# A nanobody against a Mannose-P-dolichol utilization defect 1 homolog

The target, Mannose-P-dolichol utilization defect 1 protein homolog from Bilateria: MAASWVPAWLESLLLFLIPHSCIEELLVNFNIFHVECLKILISKVLGYGIILGSSIVKVPQVIKIVLARSAEGISIYGVLLELTAITNTLAYSYANKYPFSAYGEALFMLFQTAAIAFMVLYFQGKHAAAVGFLGCYAAILSYLLSGMAPMSLLATLHASGMPVVLVSKMIQAIANYRQGHTGQLSAITVFLLTLGSVARIFTSYQETGDSLLIMTYVVSSAANALIALQMVWYWNVSQKPKAE

The starting binder, a 125-residue nanobody: QVQLQESGGGLVQAGGSLRLSCAASGHTDGLKTMGWFRQAPGKEREFVGAIMLYNGGTSYADSVKDRFTISRDNAKNTVYLEMNNLKPEDTAVYYCAARYGGNIYSTGPSEYLYWGQGTQVTVSS

The site on the target includes helical residues H20 to C22, E36, K39, I40, N96, Y205 to T208 and S211, and loop residues P19, H34, K97 to P99 and G209. Every structure and binding effect here is predicted by computer, and none is measured at the bench.

Each mutant is made from the running best and compared with it. All swaps are in the nanobody, which is numbered sequentially rather than by an antibody scheme.

## The CDR3 and CDR2 loops

Problem: What happens with two CDR3 swaps, R to H at position 99 and S to T at position 106?

Solution: Computed binding goes down. Histidine is shorter than arginine and mostly uncharged, and threonine adds a methyl group. Neither the start nor the mutant has a reliable predicted placement on the target, so contacts cannot explain the drop.

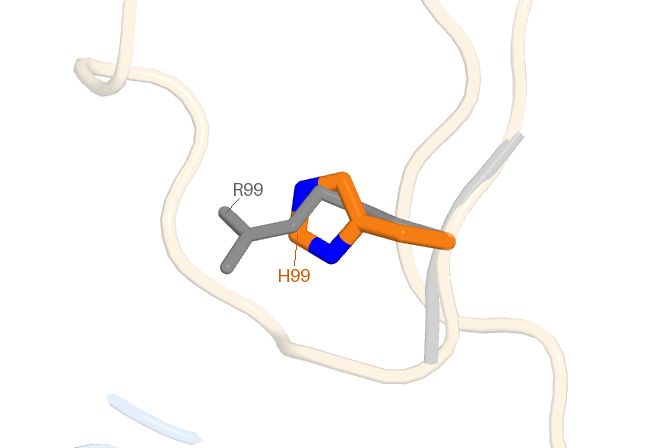
R to H at position 99, with the old side chain in gray and the new in orange; target residues, blue in these close-ups, are too distant to be drawn here. In every panel, a dashed line is a polar contact in that particular model; the text follows the consensus of the predictions, so the two can differ.

Problem: What about Y to T at position 100, also in CDR3?

Solution: Computed binding falls. A broad aromatic ring gives way to a small polar side chain, but the docking is too uncertain to say what the ring was doing.

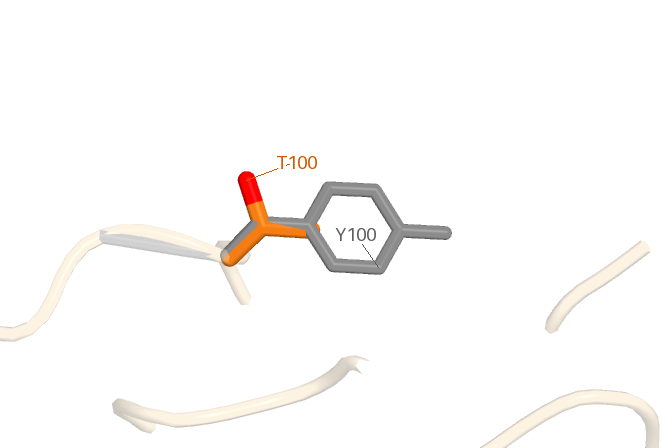
Y to T at position 100, with no target residue near enough to draw.

Problem: How does the neighboring swap, G to Y at position 101, fare?

Solution: It sends computed binding down. Tyrosine adds bulk and restricts the backbone, and the nanobody still has no dependable pose. The start remains the running best.

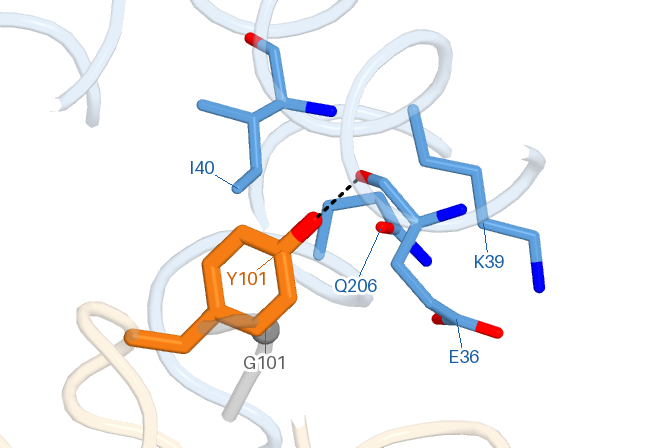
G to Y at position 101, with target E36, K39, I40 and Q206.

Problem: In CDR2, what does N to L at position 55 do?

Solution: Down goes computed binding. Leucine is close to asparagine in size, but its side chain cannot form hydrogen bonds. With both poses uncertain, we cannot tell whether that is the cause.

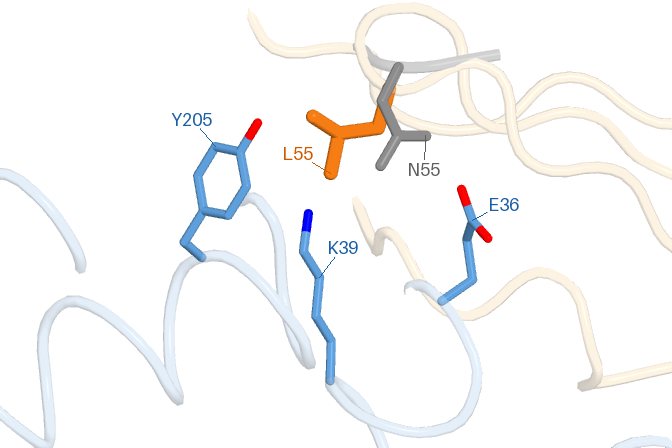
N to L at position 55, with target E36, K39 and Y205.

Problem: Back in CDR3, what follows from G to S at position 102?

Solution: The mutant's computed binding goes down. Glycine allows backbone turns that serine makes less easily, which might matter, though there are no trustworthy contacts to check.

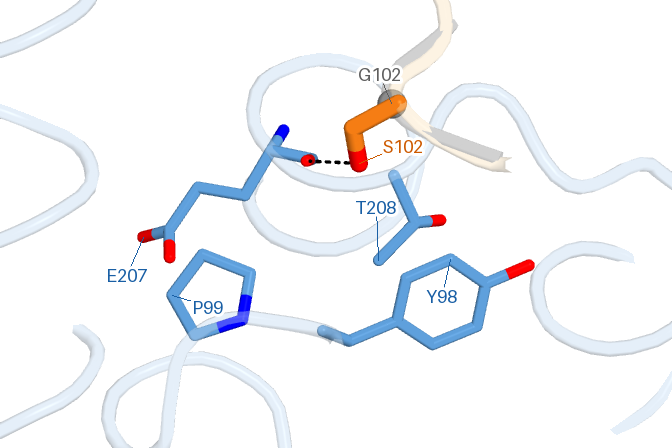
G to S at position 102, with target Y98, P99, E207 and T208.

Problem: And G to L at position 101?

Solution: Computed binding goes up, and this mutant becomes the running best. A convincing pose now appears, with L101 resting against target K39, I40, Q206 and E207. Three of those are polar, but their carbon stems can join I40 in cradling a nonpolar group. Since tyrosine brought no gain, the fit seems to depend on shape as well as bulk.

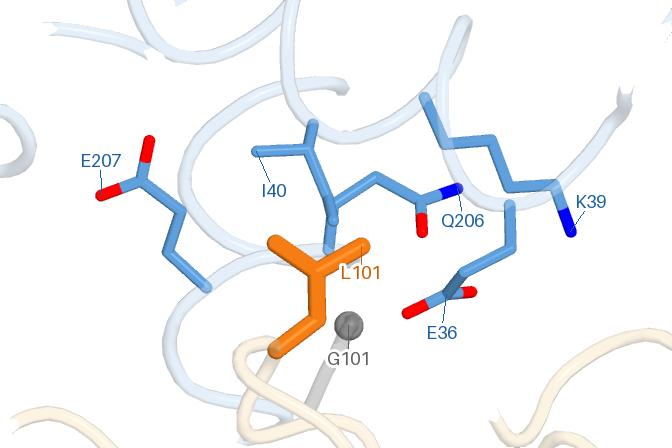
G to L at position 101, with target E36, K39, I40, Q206 and E207.

Problem: Suppose CDR3 takes L to I at position 101 and S to G at position 110. Which way does it go?

Solution: Computed binding goes down sharply. Before, L101 lay against its four target partners and S110 grazed target E36; now the pose is uncertain again. Isoleucine branches nearer the backbone and may fit poorly, or the new glycine may loosen the loop. The mutant cannot separate the two.

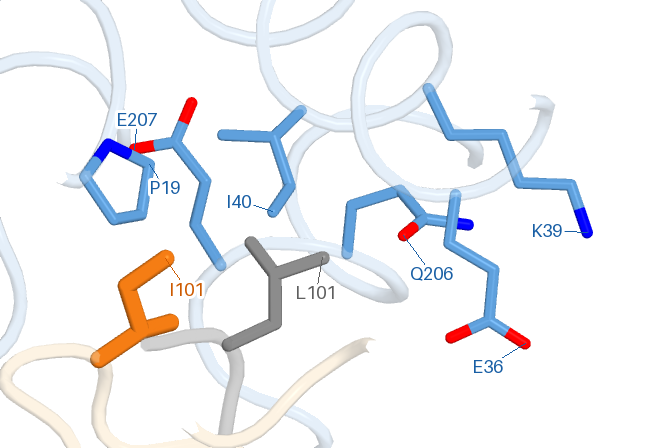
L to I at position 101, with target P19, E36, K39, I40, Q206 and E207.

## Across the binding face

Problem: What comes of Y to N at position 54 in CDR2, together with Y to K at position 105 in CDR3?

Solution: Computed binding rises, and both swaps join L101 in the running best. Y54 simply leaned on target K97, while N54 keeps that contact and hydrogen-bonds to the K97 backbone. Y105 only brushed target G209, while K105 hydrogen-bonds to target S211.

Elsewhere, binder Y114 settles against target S21, binder N103 stops packing against target Q206, and binder R99 comes near the like charge of target K39. The new hydrogen bonds plausibly outweigh the costs, but neither swap can be credited alone.

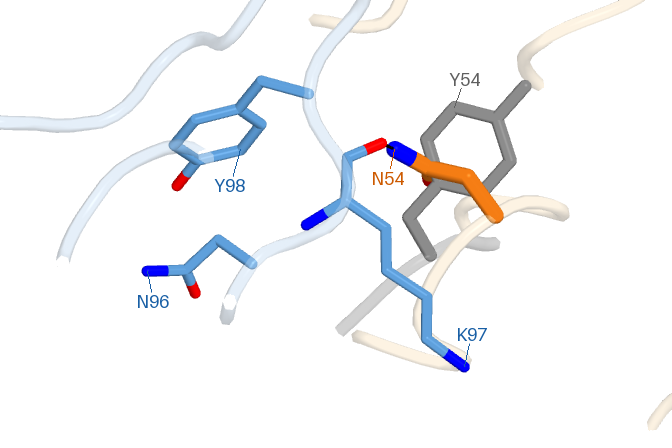
Y to N at position 54, with target N96, K97 and Y98.

Problem: How does CDR3 respond to R to H at position 99 plus N to I at position 103?

Solution: Computed binding drops a long way. Binder R99 had a salt bridge to target E36, despite the positive K39 nearby. Binder N103 hydrogen-bonded to the backbone of target Y205, paired backbone to backbone with Q206, and lay against G209. The mutant has no reliable pose. Histidine is a poor salt-bridge partner and isoleucine has no polar tip, so either swap could be responsible.

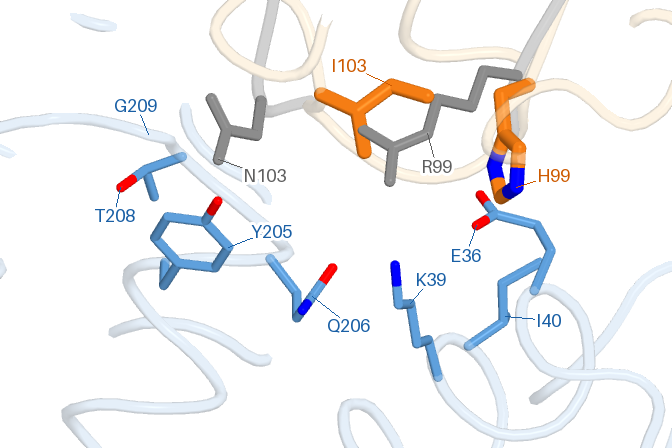
N to I at position 103 and R to H at position 99, laid onto the earlier pose, with target E36, K39, I40, Y205, Q206, T208 and G209.

Problem: What is the effect of Y to A at position 100 with Y to F at position 114, both in CDR3?

Solution: Computed binding holds about level, and the running best stays. Y100 covered target P19 and I40, whereas alanine reaches only I40. Y114 pressed against target S21 and hydrogen-bonded to it, whereas phenylalanine just skims P19 and S21. Binder N54 gains a hydrogen bond to the backbone of target N96, which may offset these losses.

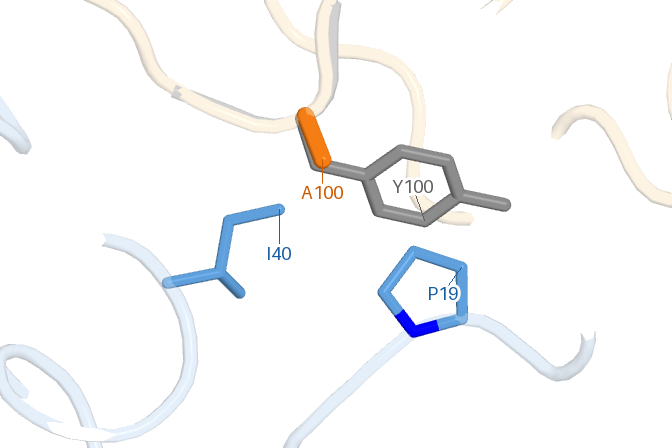
Y to A at position 100, with target P19 and I40.

Problem: What about E to D at position 111 in CDR3?

Solution: Computed binding is essentially unchanged, and the swap is not kept. Both acids form a salt bridge with target K39 while sitting near the like charge of target E36. One carbon of length seems to matter little.

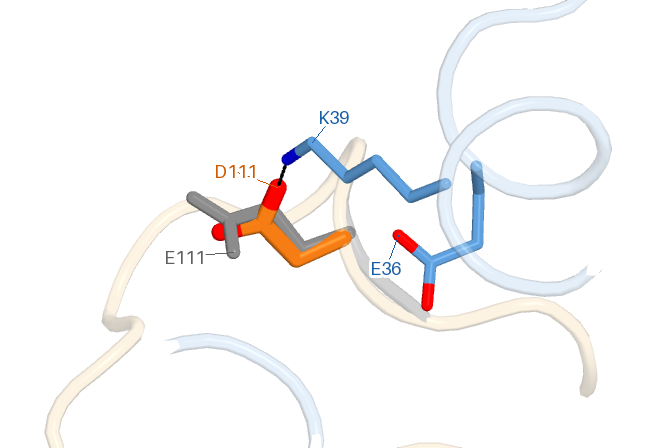
E to D at position 111, with target E36 and K39.

Problem: In CDR2, how do M to N at position 52 and N to A at position 54 fare together?

Solution: Computed binding goes down. Position 52 trades packing against target Y98 for a hydrogen bond to the backbone of target T208. A54 loses the bond to target K97 and only grazes N96, K97 and Y98.

The neighbors rearrange too. Binder N55 shifts its hydrogen bond from target N96 to Y98, and binder N103 from target Y205 to Q206. Binder Y100 leaves target I40, while binder L101 gains target E36. The new contacts apparently do not repay the old, though the cost cannot be pinned on one swap.

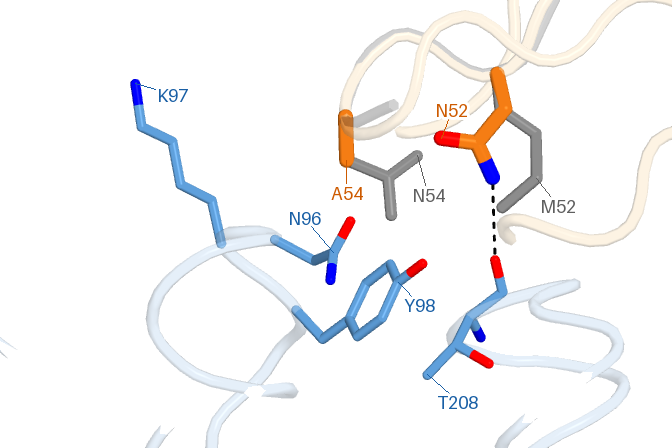
M to N at position 52 and N to A at position 54, with target N96, K97, Y98 and T208.

Problem: What does Y to F at position 114 do on its own?

Solution: It takes computed binding down. Without the hydroxyl, the hydrogen bond to target S21 goes and the ring keeps only slight contact. This is despite gains elsewhere: binder Y100 bonds to target S21, and binder L101 and L113 meet target E36 and H34, respectively. The hydroxyl probably helps, and the earlier mutant with A100 may have masked its loss.

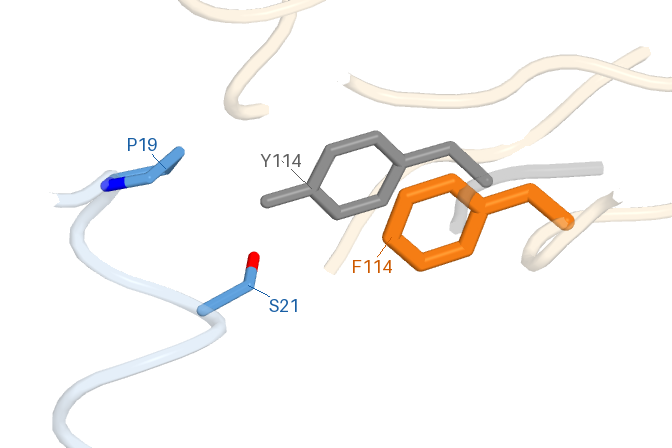
Y to F at position 114, with target P19 and S21.

## Positions 52 and 101

Problem: What happens with M to F at position 52 in CDR2?

Solution: Up goes computed binding, and F52 enters the running best. Both side chains pack against target Y98, so no new partner explains the gain. A flat, rigid ring may simply meet the tyrosine better than flexible methionine does.

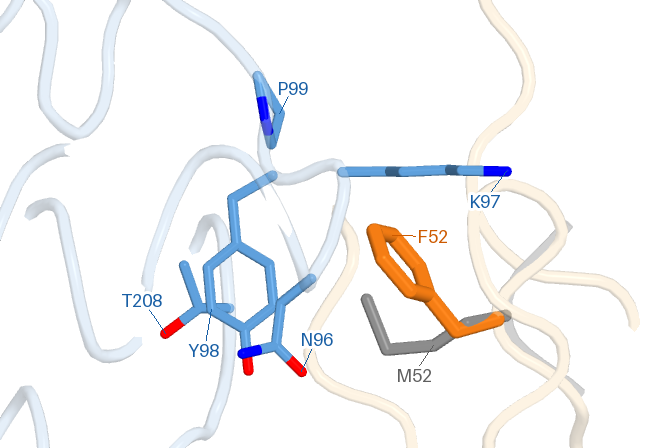
M to F at position 52, with target N96, K97, Y98, P99 and T208.

Problem: And F to L at position 52?

Solution: Computed binding falls steeply. Leucine loses target Y98 and makes only a glancing contact with T208, and binder K32 in CDR1 comes away from target P99. Binder N54 gains a bond to the backbone of target N96, binder N103 packs against target Y205 and Q206, and binder R99 moves away from target K39, yet these do not compensate. Being nonpolar seems insufficient here: the side chain has to reach Y98.

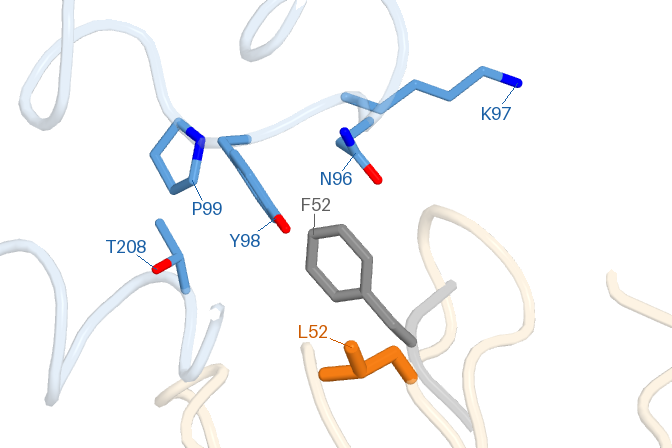
F to L at position 52, with target N96, K97, Y98, P99 and T208.

Problem: What does L to G at position 101 do in the present CDR3?

Solution: Computed binding goes down by a large margin. Leucine lay against target K39, I40 and Q206, while glycine hardly meets I40 and Q206. Binder N103 loses its backbone pairing with target Q206, and binder K32 loses target P99. New packing of binder N103 against target Y205 and less repulsion between binder R99 and target K39 do not make up for it. The leucine appears to seat the surrounding loops as well as itself.

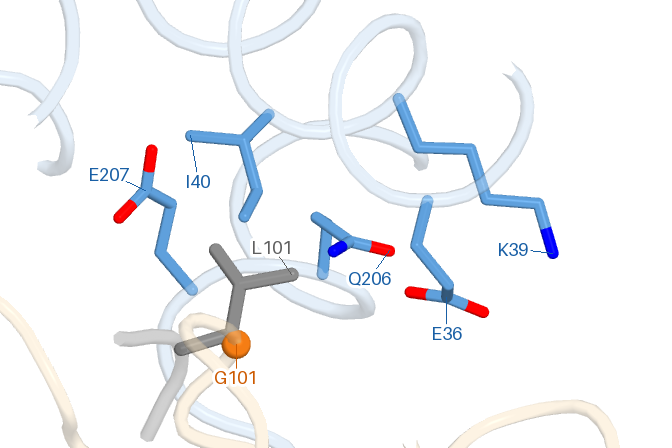
L to G at position 101, with target E36, K39, I40, Q206 and E207.

## The whole interface

The best design overall carries M to F at position 52, Y to N at position 54, G to L at position 101 and Y to K at position 105. Its computed binding is far above that of the start, and its interface is predicted with confidence.

Its sequence: QVQLQESGGGLVQAGGSLRLSCAASGHTDGLKTMGWFRQAPGKEREFVGAIFLNNGGTSYADSVKDRFTISRDNAKNTVYLEMNNLKPEDTAVYYCAARYLGNIKSTGPSEYLYWGQGTQVTVSS

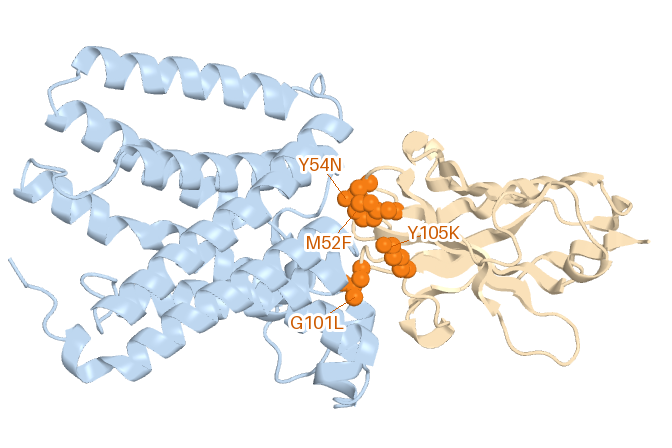
The final complex, with the target in pale blue, the binder in pale orange and the side chains that differ from the start as orange spheres.

The predictions favor two nonpolar anchors on the binder: leucine at 101 against target K39, I40 and Q206, and phenylalanine at 52 against target Y98.

Around them, the predictions favor hydrogen bonds, many to the target's backbone. Binder N54 and N55 bond to target K97 and N96, while binder G102 and N103 line up with target Y205 to E207. Binder K105 reaches target S211, and the hydroxyl of binder Y114 meets target S21. The support for N54 and K105 comes from swapping them as a pair.

The target's charges are met by binder R99 opposite E36 and by an acid at binder position 111, either E or D, opposite K39.

The predictions disfavor glycine or tyrosine at binder position 101, leucine at 52, and phenylalanine alone at 114. They also call for caution with isoleucine at 101 or 103, histidine at 99, asparagine at 52 and alanine at 54, although each of those lowers computed binding only in the company of another swap and is never tested alone.